A glutamate on one of the target's helices sits at the heart of this site, where the starting nanobody gathers its second binding loop, CDR2, around it. The target is an RNA polymerase sigma-70 region 2 domain-containing protein.

Target sequence: MQPLSQRVIHQKQSADQQAGLSGDELFLIALKTHDPATFKVLYKRYSAALYGNIIRRVRDEEKAKLILEQTFCEAWQSFSQFDQTKFRIFTWINQFALQNIKKSTS

Starting nanobody: EVQLVESGGGVVQPGGSLRLSCAASGFTFDVDTLYWYRQAAGIERELIATISFMGRTRYVDSVKGRFTISRDNSENTMYLQMNSLRAEDTGLYYCARRVKGPTTITYWGQGTLVTVSS

Predicted complex (target, then binder):
């Protein structure tokens, strides 16, 4: 049986941790823990810019949409490996887009 | 652990219909692209349909217009509606999940048998 003081301290420390984190830090934690709601935010935030990068290279709207969706799926699967000290989120996702563009042209 | 379980196979006459199901667990189903493959005797496994997390579908020409892939994210289940079945559709049907990386890993179900014969 856990003492009541441990539960109160744990809840207080967790709340203080969340209150002390920026929105960007909270977003990264949710990405690394594969929170499904955060996938929708990720897609909404970055999909237009990534689509722009893809369509310029493949010049086919249906192929570009397929590549975009594959790119987000792959990046999402790999976010447990994401290192924010080495990559920005957009750069991380974009590397998958570049790989998928190459595969689509070979 | 990734698990994929197909069901709904059976014996039907040409022109008949079947609906296959793929129950999935062990991954984030609603953000993944999913696949149906089939394997007839003497032939390598053939990709026949895909569905993206946005619901975008693709089919090989041999099944286009006859087969419909769909997904129900609330049930973690993918479906394959097969209409106007032909003898050449006979085979084991697999759902699959492909995880790309340095080495692509494909997770397979055990398969469900579809037999089309008169």

All structures and binding outcomes here are computed, not measured. Numbering is sequential along each chain, and residues are the binder's unless assigned to the target. The glutamate is target Glu69. CDR1 lies near target Phe39 and Trp76, and CDR3 near target Glu74 and Gln77. Each step modifies the best design so far and is compared with it.

## Step 1: Position 56

What happens on changing Arg56 to Leu in CDR2?

Result: The variant ranks worse and is set aside. Arg56 forms salt bridges with target Glu62 and Glu69, which neutral leucine cannot make. That is the likely cost, although the variant has no reliable placement on the target.

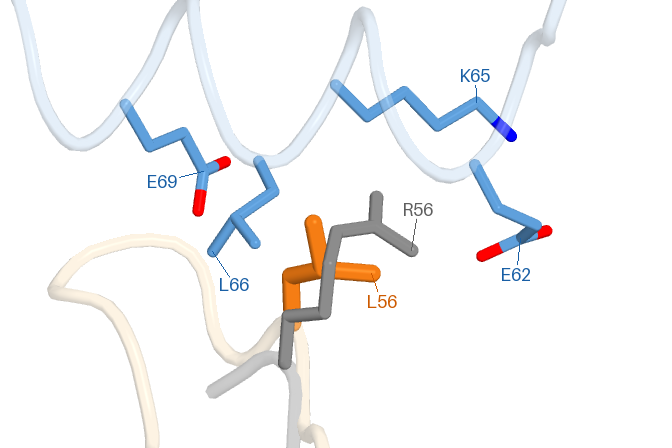
Arg56 to Leu is shown with the old side chain gray, the new one orange, and target Glu62, Lys65, Leu66 and Glu69 blue. The close-ups each come from a single predicted structure, whose polar contacts are dashed; a bond that most other predictions lack is treated as absent in the text.

## Step 2: Positions 31, 56 and 99

How do Val31 to Ile, Arg56 to Lys and Val99 to Leu fare together?

Result: They rank worse. Val31 rests against target Phe39 and Trp76, and Val99 against target Gln77; the new contacts are uncertain. Lysine keeps arginine's charge but may span the target's glutamates less well, though any of these replacements could be responsible.

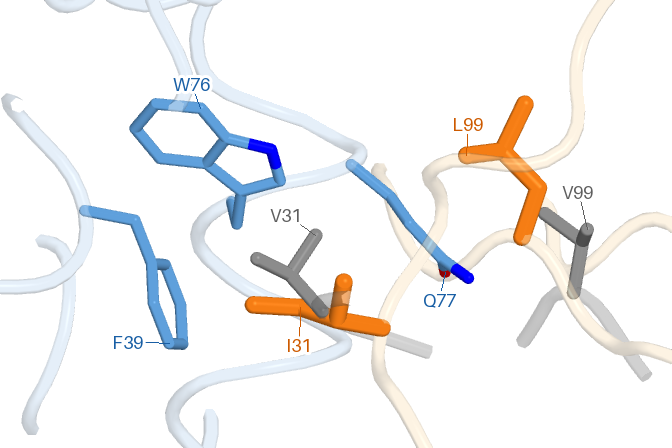
Val31 to Ile and Val99 to Leu are overlaid on the earlier pose beside target Phe39, Trp76 and Gln77.

## Step 3: Position 97

What follows from Arg97 to Asp in CDR3?

Result: The design ranks worse, with no dependable pose. Arg97 only grazes target Gln77, so direct contacts do not explain the drop. It may instead support the loop's shape or charge balance.

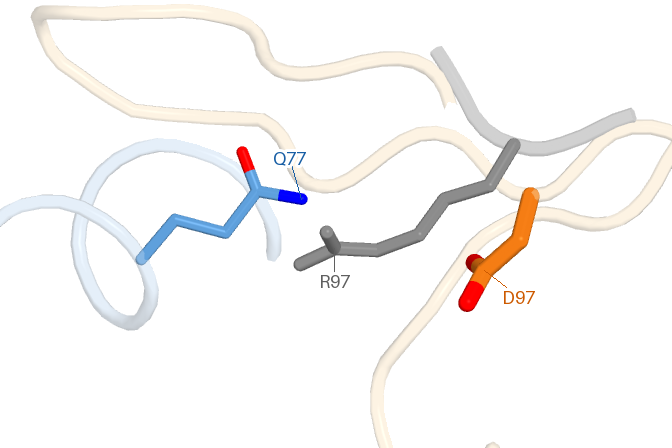
Arg97 to Asp is overlaid on the earlier pose near target Gln77.

## Step 4: Positions 52 and 53

Where does pairing Ser52 to Asn with Phe53 to Tyr leave the design?

Result: It ranks worse. Ser52 hydrogen-bonds to target Glu69, while Phe53 nestles among target Phe39, Tyr43, Glu69 and Phe72. The new arrangement is unresolved. A hydroxyl may suit that largely aromatic patch poorly, or asparagine may be too long for serine's place.

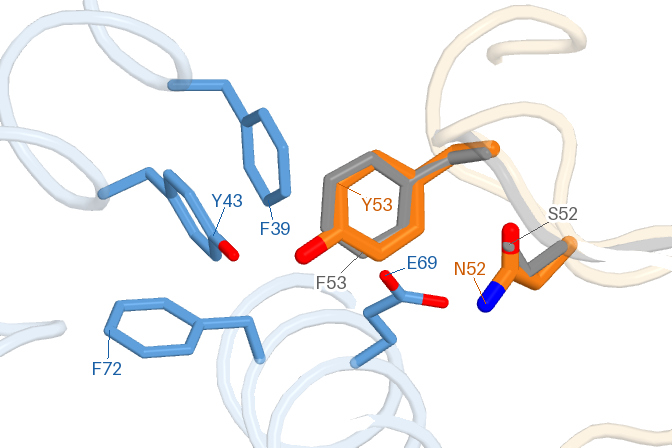
Ser52 to Asn and Phe53 to Tyr are overlaid on the earlier pose with target Phe39, Tyr43, Glu69 and Phe72.

## Step 5: Positions 28 and 56

What is the effect of Thr28 to Tyr plus Arg56 to Tyr?

Result: This pair ranks worse and cannot be placed with confidence. Thr28 originally touches target Pro36. Losing Arg56's salt bridges is a plausible cause, but added bulk at 28 could contribute.

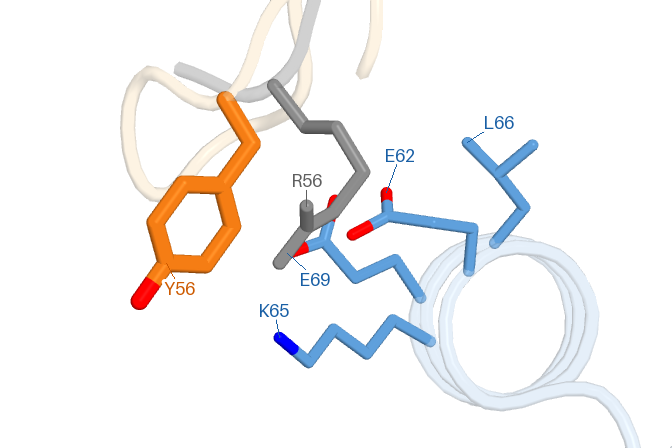
Arg56 to Tyr appears beside target Glu62, Lys65, Leu66 and Glu69.

## Step 6: Positions 32, 54 and 58

How does the design respond to Asp32 to His, Met54 to Tyr and Arg58 to Met?

Result: The combination ranks worse. Asp32 hydrogen-bonds to target Gln77, Met54 leans on target Glu69, and Arg58 meets target Leu66. Rings may fit poorly at 32 or 54, but the new contacts are unknown and the effects inseparable.

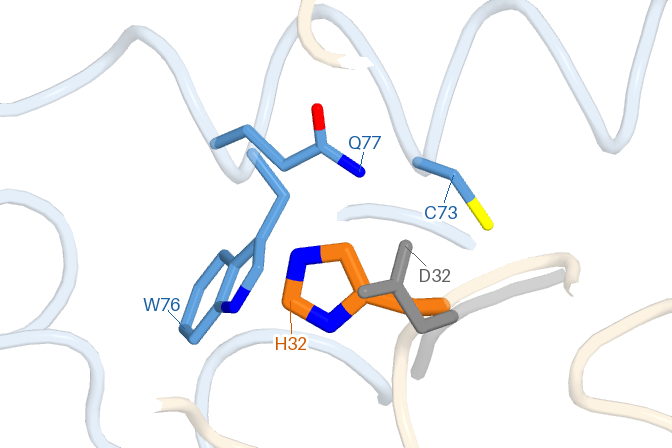
Asp32 to His appears with target Cys73, Trp76 and Gln77.

## Step 7: Positions 53, 54 and 99

What about Phe53 to Tyr, Met54 to Arg and Val99 to Leu?

Result: These rank worse, so the start remains the best design so far. Phe53 and Met54 flank target Glu69, and Val99 touches target Gln77. Arginine could in principle pair with the glutamate, but no trustworthy pose shows this, and no single cause can be assigned.

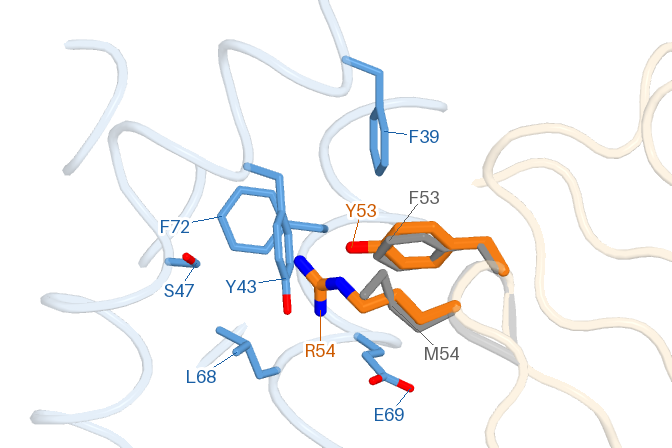
Phe53 to Tyr and Met54 to Arg are overlaid on the earlier pose near target Phe39, Tyr43, Glu69 and Phe72.

## Step 8: Positions 31 and 99

What comes of Val31 to Tyr together with Val99 to Tyr?

Result: The variant ranks better, and both replacements carry forward. Tyr31 keeps valine's contacts with target Phe39 and Trp76, reaches target Pro36 and hydrogen-bonds to its backbone. Tyr99 still lies against target Gln77 and adds a hydrogen bond to its backbone. These additions plausibly outweigh Arg58 slipping away from target Leu66, though neither tyrosine can be credited alone.

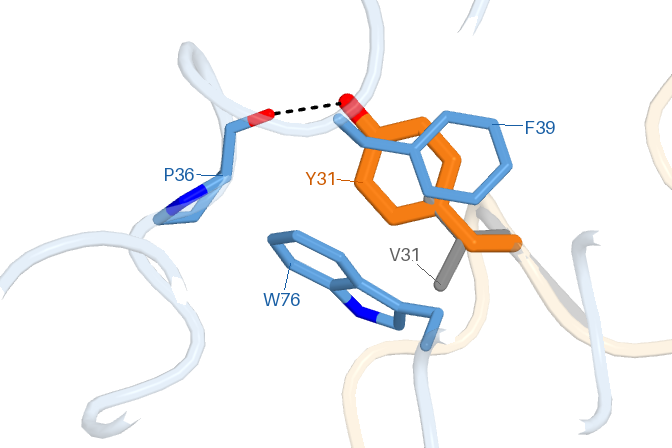
Val31 to Tyr appears with target Pro36, Phe39 and Trp76.

## Step 9: Position 56

How does Arg56 to Tyr fare as a lone replacement?

Result: It ranks far worse and is dropped. Although the new pose is uncertain, the loss belongs to this position. As with leucine, a neutral side chain cannot form salt bridges to target Glu62 and Glu69, which apparently matter more than any repulsion between Arg56 and nearby target Lys65.

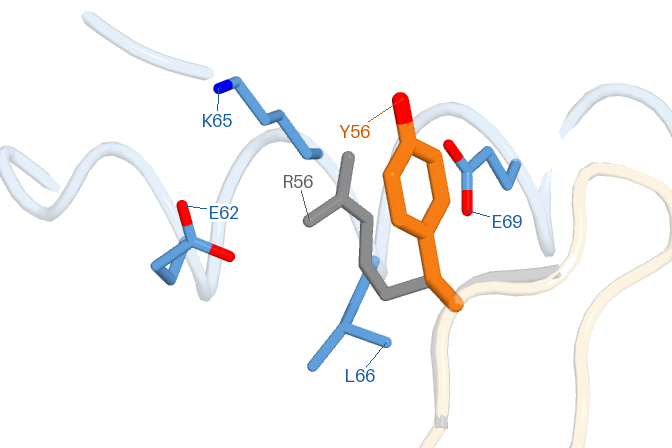
Arg56 to Tyr is overlaid on the earlier pose beside target Glu62, Lys65, Leu66 and Glu69.

## Step 10: Position 97

What does Arg97 to Gly do?

Result: The design ranks far worse and has no convincing placement. Arginine's marginal contact with target Gln77 cannot account for this. Taken with the aspartate variant, it suggests an indirect role, perhaps in holding CDR3 in shape.

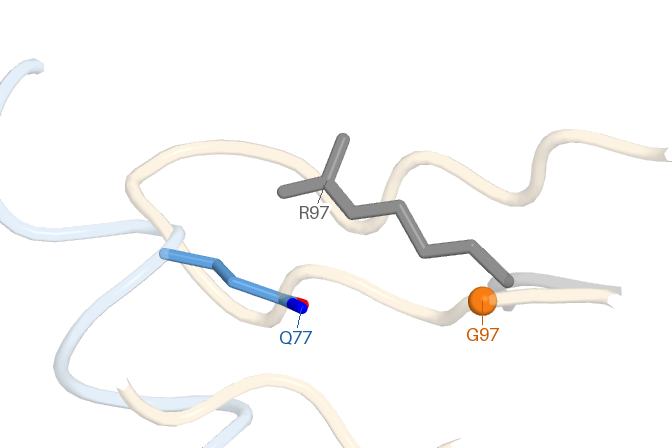
Arg97 to Gly is overlaid on the earlier pose near target Gln77.

## Step 11: Positions 52, 58 and 100

Where do Ser52 to Thr, Arg58 to Gln and Lys100 to Tyr take the design?

Result: Together they rank better, giving a new best design so far. Thr52 preserves the hydrogen bond to target Glu69, and Gln58 settles against target Leu66, which Arg58 only brushed. Tyr100 gives up lysine's contact with target Phe96 but hydrogen-bonds to target Gln70 and removes a positive charge near target Lys103.

Elsewhere, Tyr31 loses touch with target Trp76, Phe53 leaves target Phe72, and Tyr99 loses its hydrogen bond to target Gln77. This mixed exchange does not reveal which replacement helps.

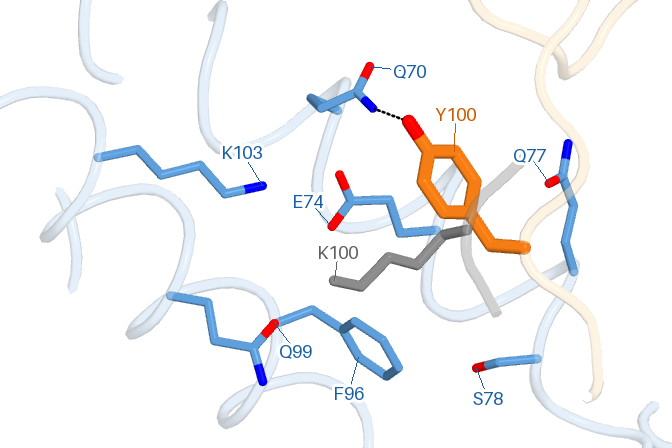
Lys100 to Tyr appears with target Gln70, Glu74, Gln77, Phe96 and Lys103.

## Step 12: Positions 52 and 56

What happens with Thr52 to Arg and Arg56 to Glu?

Result: The pair ranks far worse, its pose unresolved. Both old side chains engage target Glu69. Glu56 would probably be repelled by the target's glutamates, and arginine may not fit in threonine's space.

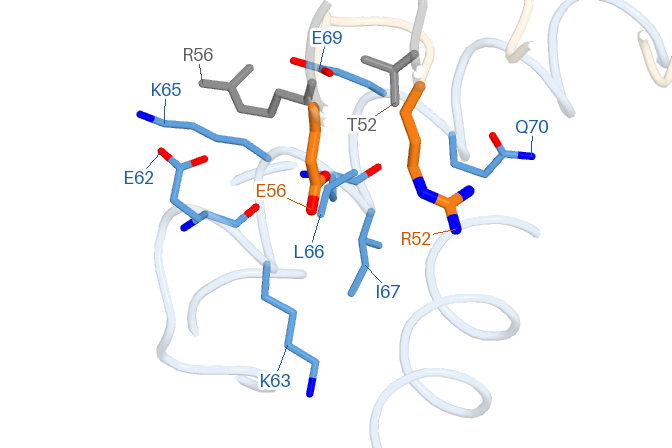
Thr52 to Arg and Arg56 to Glu are overlaid on the earlier pose near target Glu62, Lys65, Leu66 and Glu69.

## Step 13: Positions 54 and 99

How does Met54 to Phe with Tyr99 to Leu compare?

Result: This variant ranks far worse. Met54 lies along target Glu69 and Tyr99 along target Gln77, while their replacements cannot be located reliably. Losing flexibility at 54, the aromatic ring at 99, or both may be responsible.

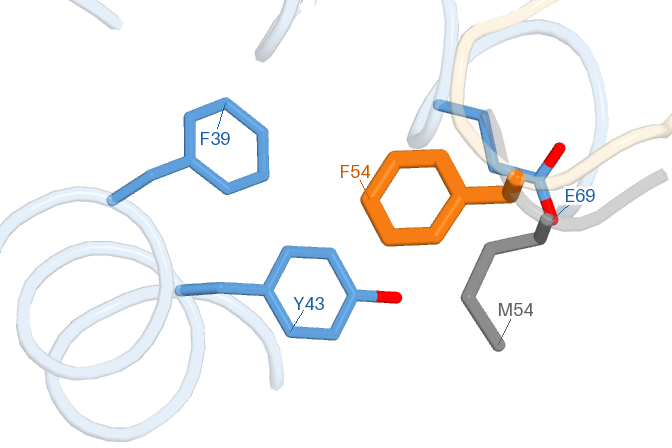
Met54 to Phe appears beside target Phe39, Tyr43 and Glu69.

## Step 14: Position 31

What follows from Tyr31 to Pro in CDR1?

Result: Proline ranks worse, so tyrosine stays. Pro31 touches target Phe39 and Trp76, as valine did, and Tyr100 gains a backbone hydrogen bond to target Ser78. However, the packing and hydrogen bond at target Pro36 disappear, suggesting that tyrosine's reach and hydroxyl are useful.

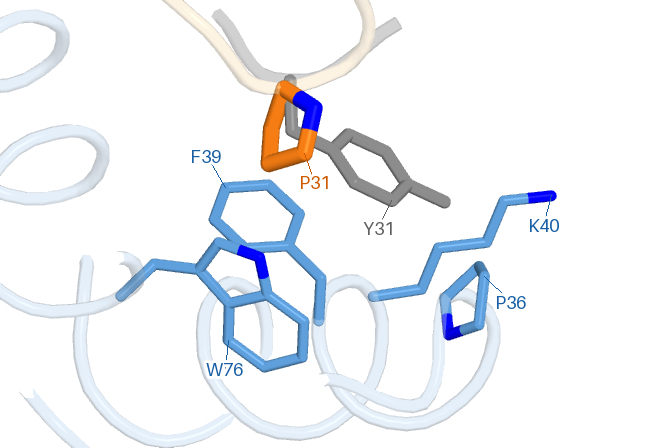
Tyr31 to Pro appears with target Pro36, Phe39, Lys40 and Trp76.

## Step 15: Positions 33 and 53

What is the outcome of Thr33 to His plus Phe53 to Val?

Result: They rank far worse and give no reliable pose. Thr33 hydrogen-bonds to target Gln70, and Phe53 sits against target Phe39, Tyr43 and Glu69. Valine may underfill that patch, while histidine may disrupt the hydrogen bond.

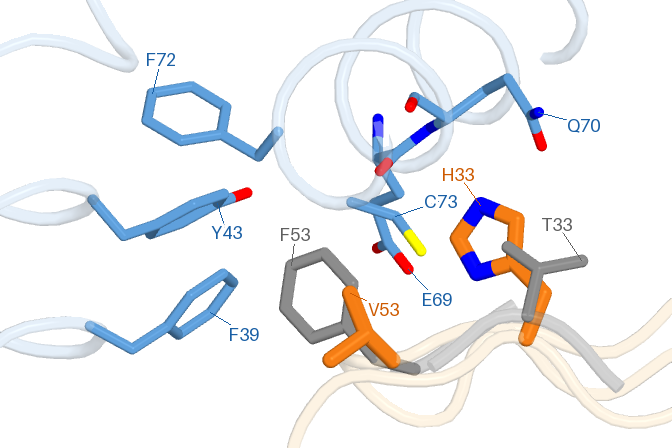
Thr33 to His and Phe53 to Val appear with target Phe39, Tyr43, Glu69 and Gln70.

## Step 16: Positions 33 and 54

How do Thr33 to Glu and Met54 to His fare?

Result: The design ranks far worse. His54 keeps methionine's contact with target Glu69, adds a backbone hydrogen bond to it and reaches target Tyr43. Asp30 and Tyr31 also gain contacts. Yet Glu33 loses threonine's hydrogen bond to target Gln70, Phe53 parts from target Phe39, and Pro102 from target Gln81. The new contacts seem unable to compensate for those displaced.

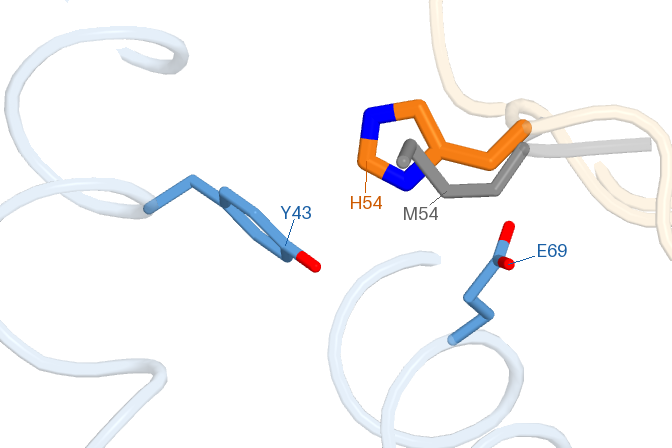
Met54 to His appears beside target Tyr43 and Glu69.

## Step 17: Position 100

What does Tyr100 to Lys do in CDR3?

Result: Lysine ranks better and is kept. The hydrogen bond to target Gln70 goes, but Lys100 regains target Phe96 while staying against target Glu74, and Tyr99 recovers its hydrogen bond to the backbone of target Gln77. The gain in step 11 therefore appears to come from Thr52, Gln58 or both: an improved combination can contain an unhelpful replacement.

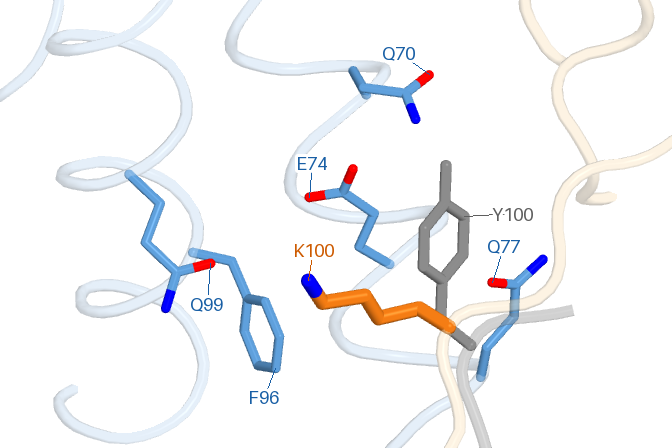
Tyr100 to Lys appears with target Gln70, Glu74, Gln77 and Phe96.

## What the predictions favor

The best design overall, from step 17: EVQLVESGGGVVQPGGSLRLSCAASGFTFDYDTLYWYRQAAGIERELIATITFMGRTQYVDSVKGRFTISRDNSENTMYLQMNSLRAEDTGLYYCARRYKGPTTITYWGQGTLVTVSS

It carries Val31 to Tyr, Ser52 to Thr, Arg58 to Gln and Val99 to Tyr. It ranks far better than the start, and its interface is predicted with moderate confidence.

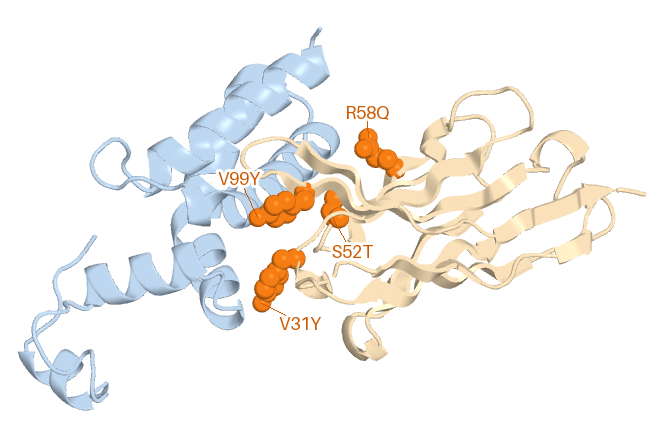
The final complex shows the target in pale blue and the binder in pale orange, with side chains that differ from the start as orange spheres.

Around target Glu69, the predictions favor arginine at 56, which also reaches target Glu62. They lean toward a small hydroxyl side chain at 52, phenylalanine at 53, flexible methionine at 54 and glutamine at 58, although these preferences rest on combined replacements.

In CDR1, they favor Tyr31 for its reach to target Pro36, with Asp32 and Thr33 retained as hydrogen-bond partners for target Gln77 and Gln70. In CDR3, they favor Tyr99 against target Gln77, lysine over tyrosine at 100, and Arg97 despite its slight contact.

The clearest things to avoid are a neutral side chain at 56 and the loss of Arg97. More tentatively, the predictions disfavor an acid at 56, larger side chains than threonine at 33 or 52, tyrosine or valine at 53, and rings at 54.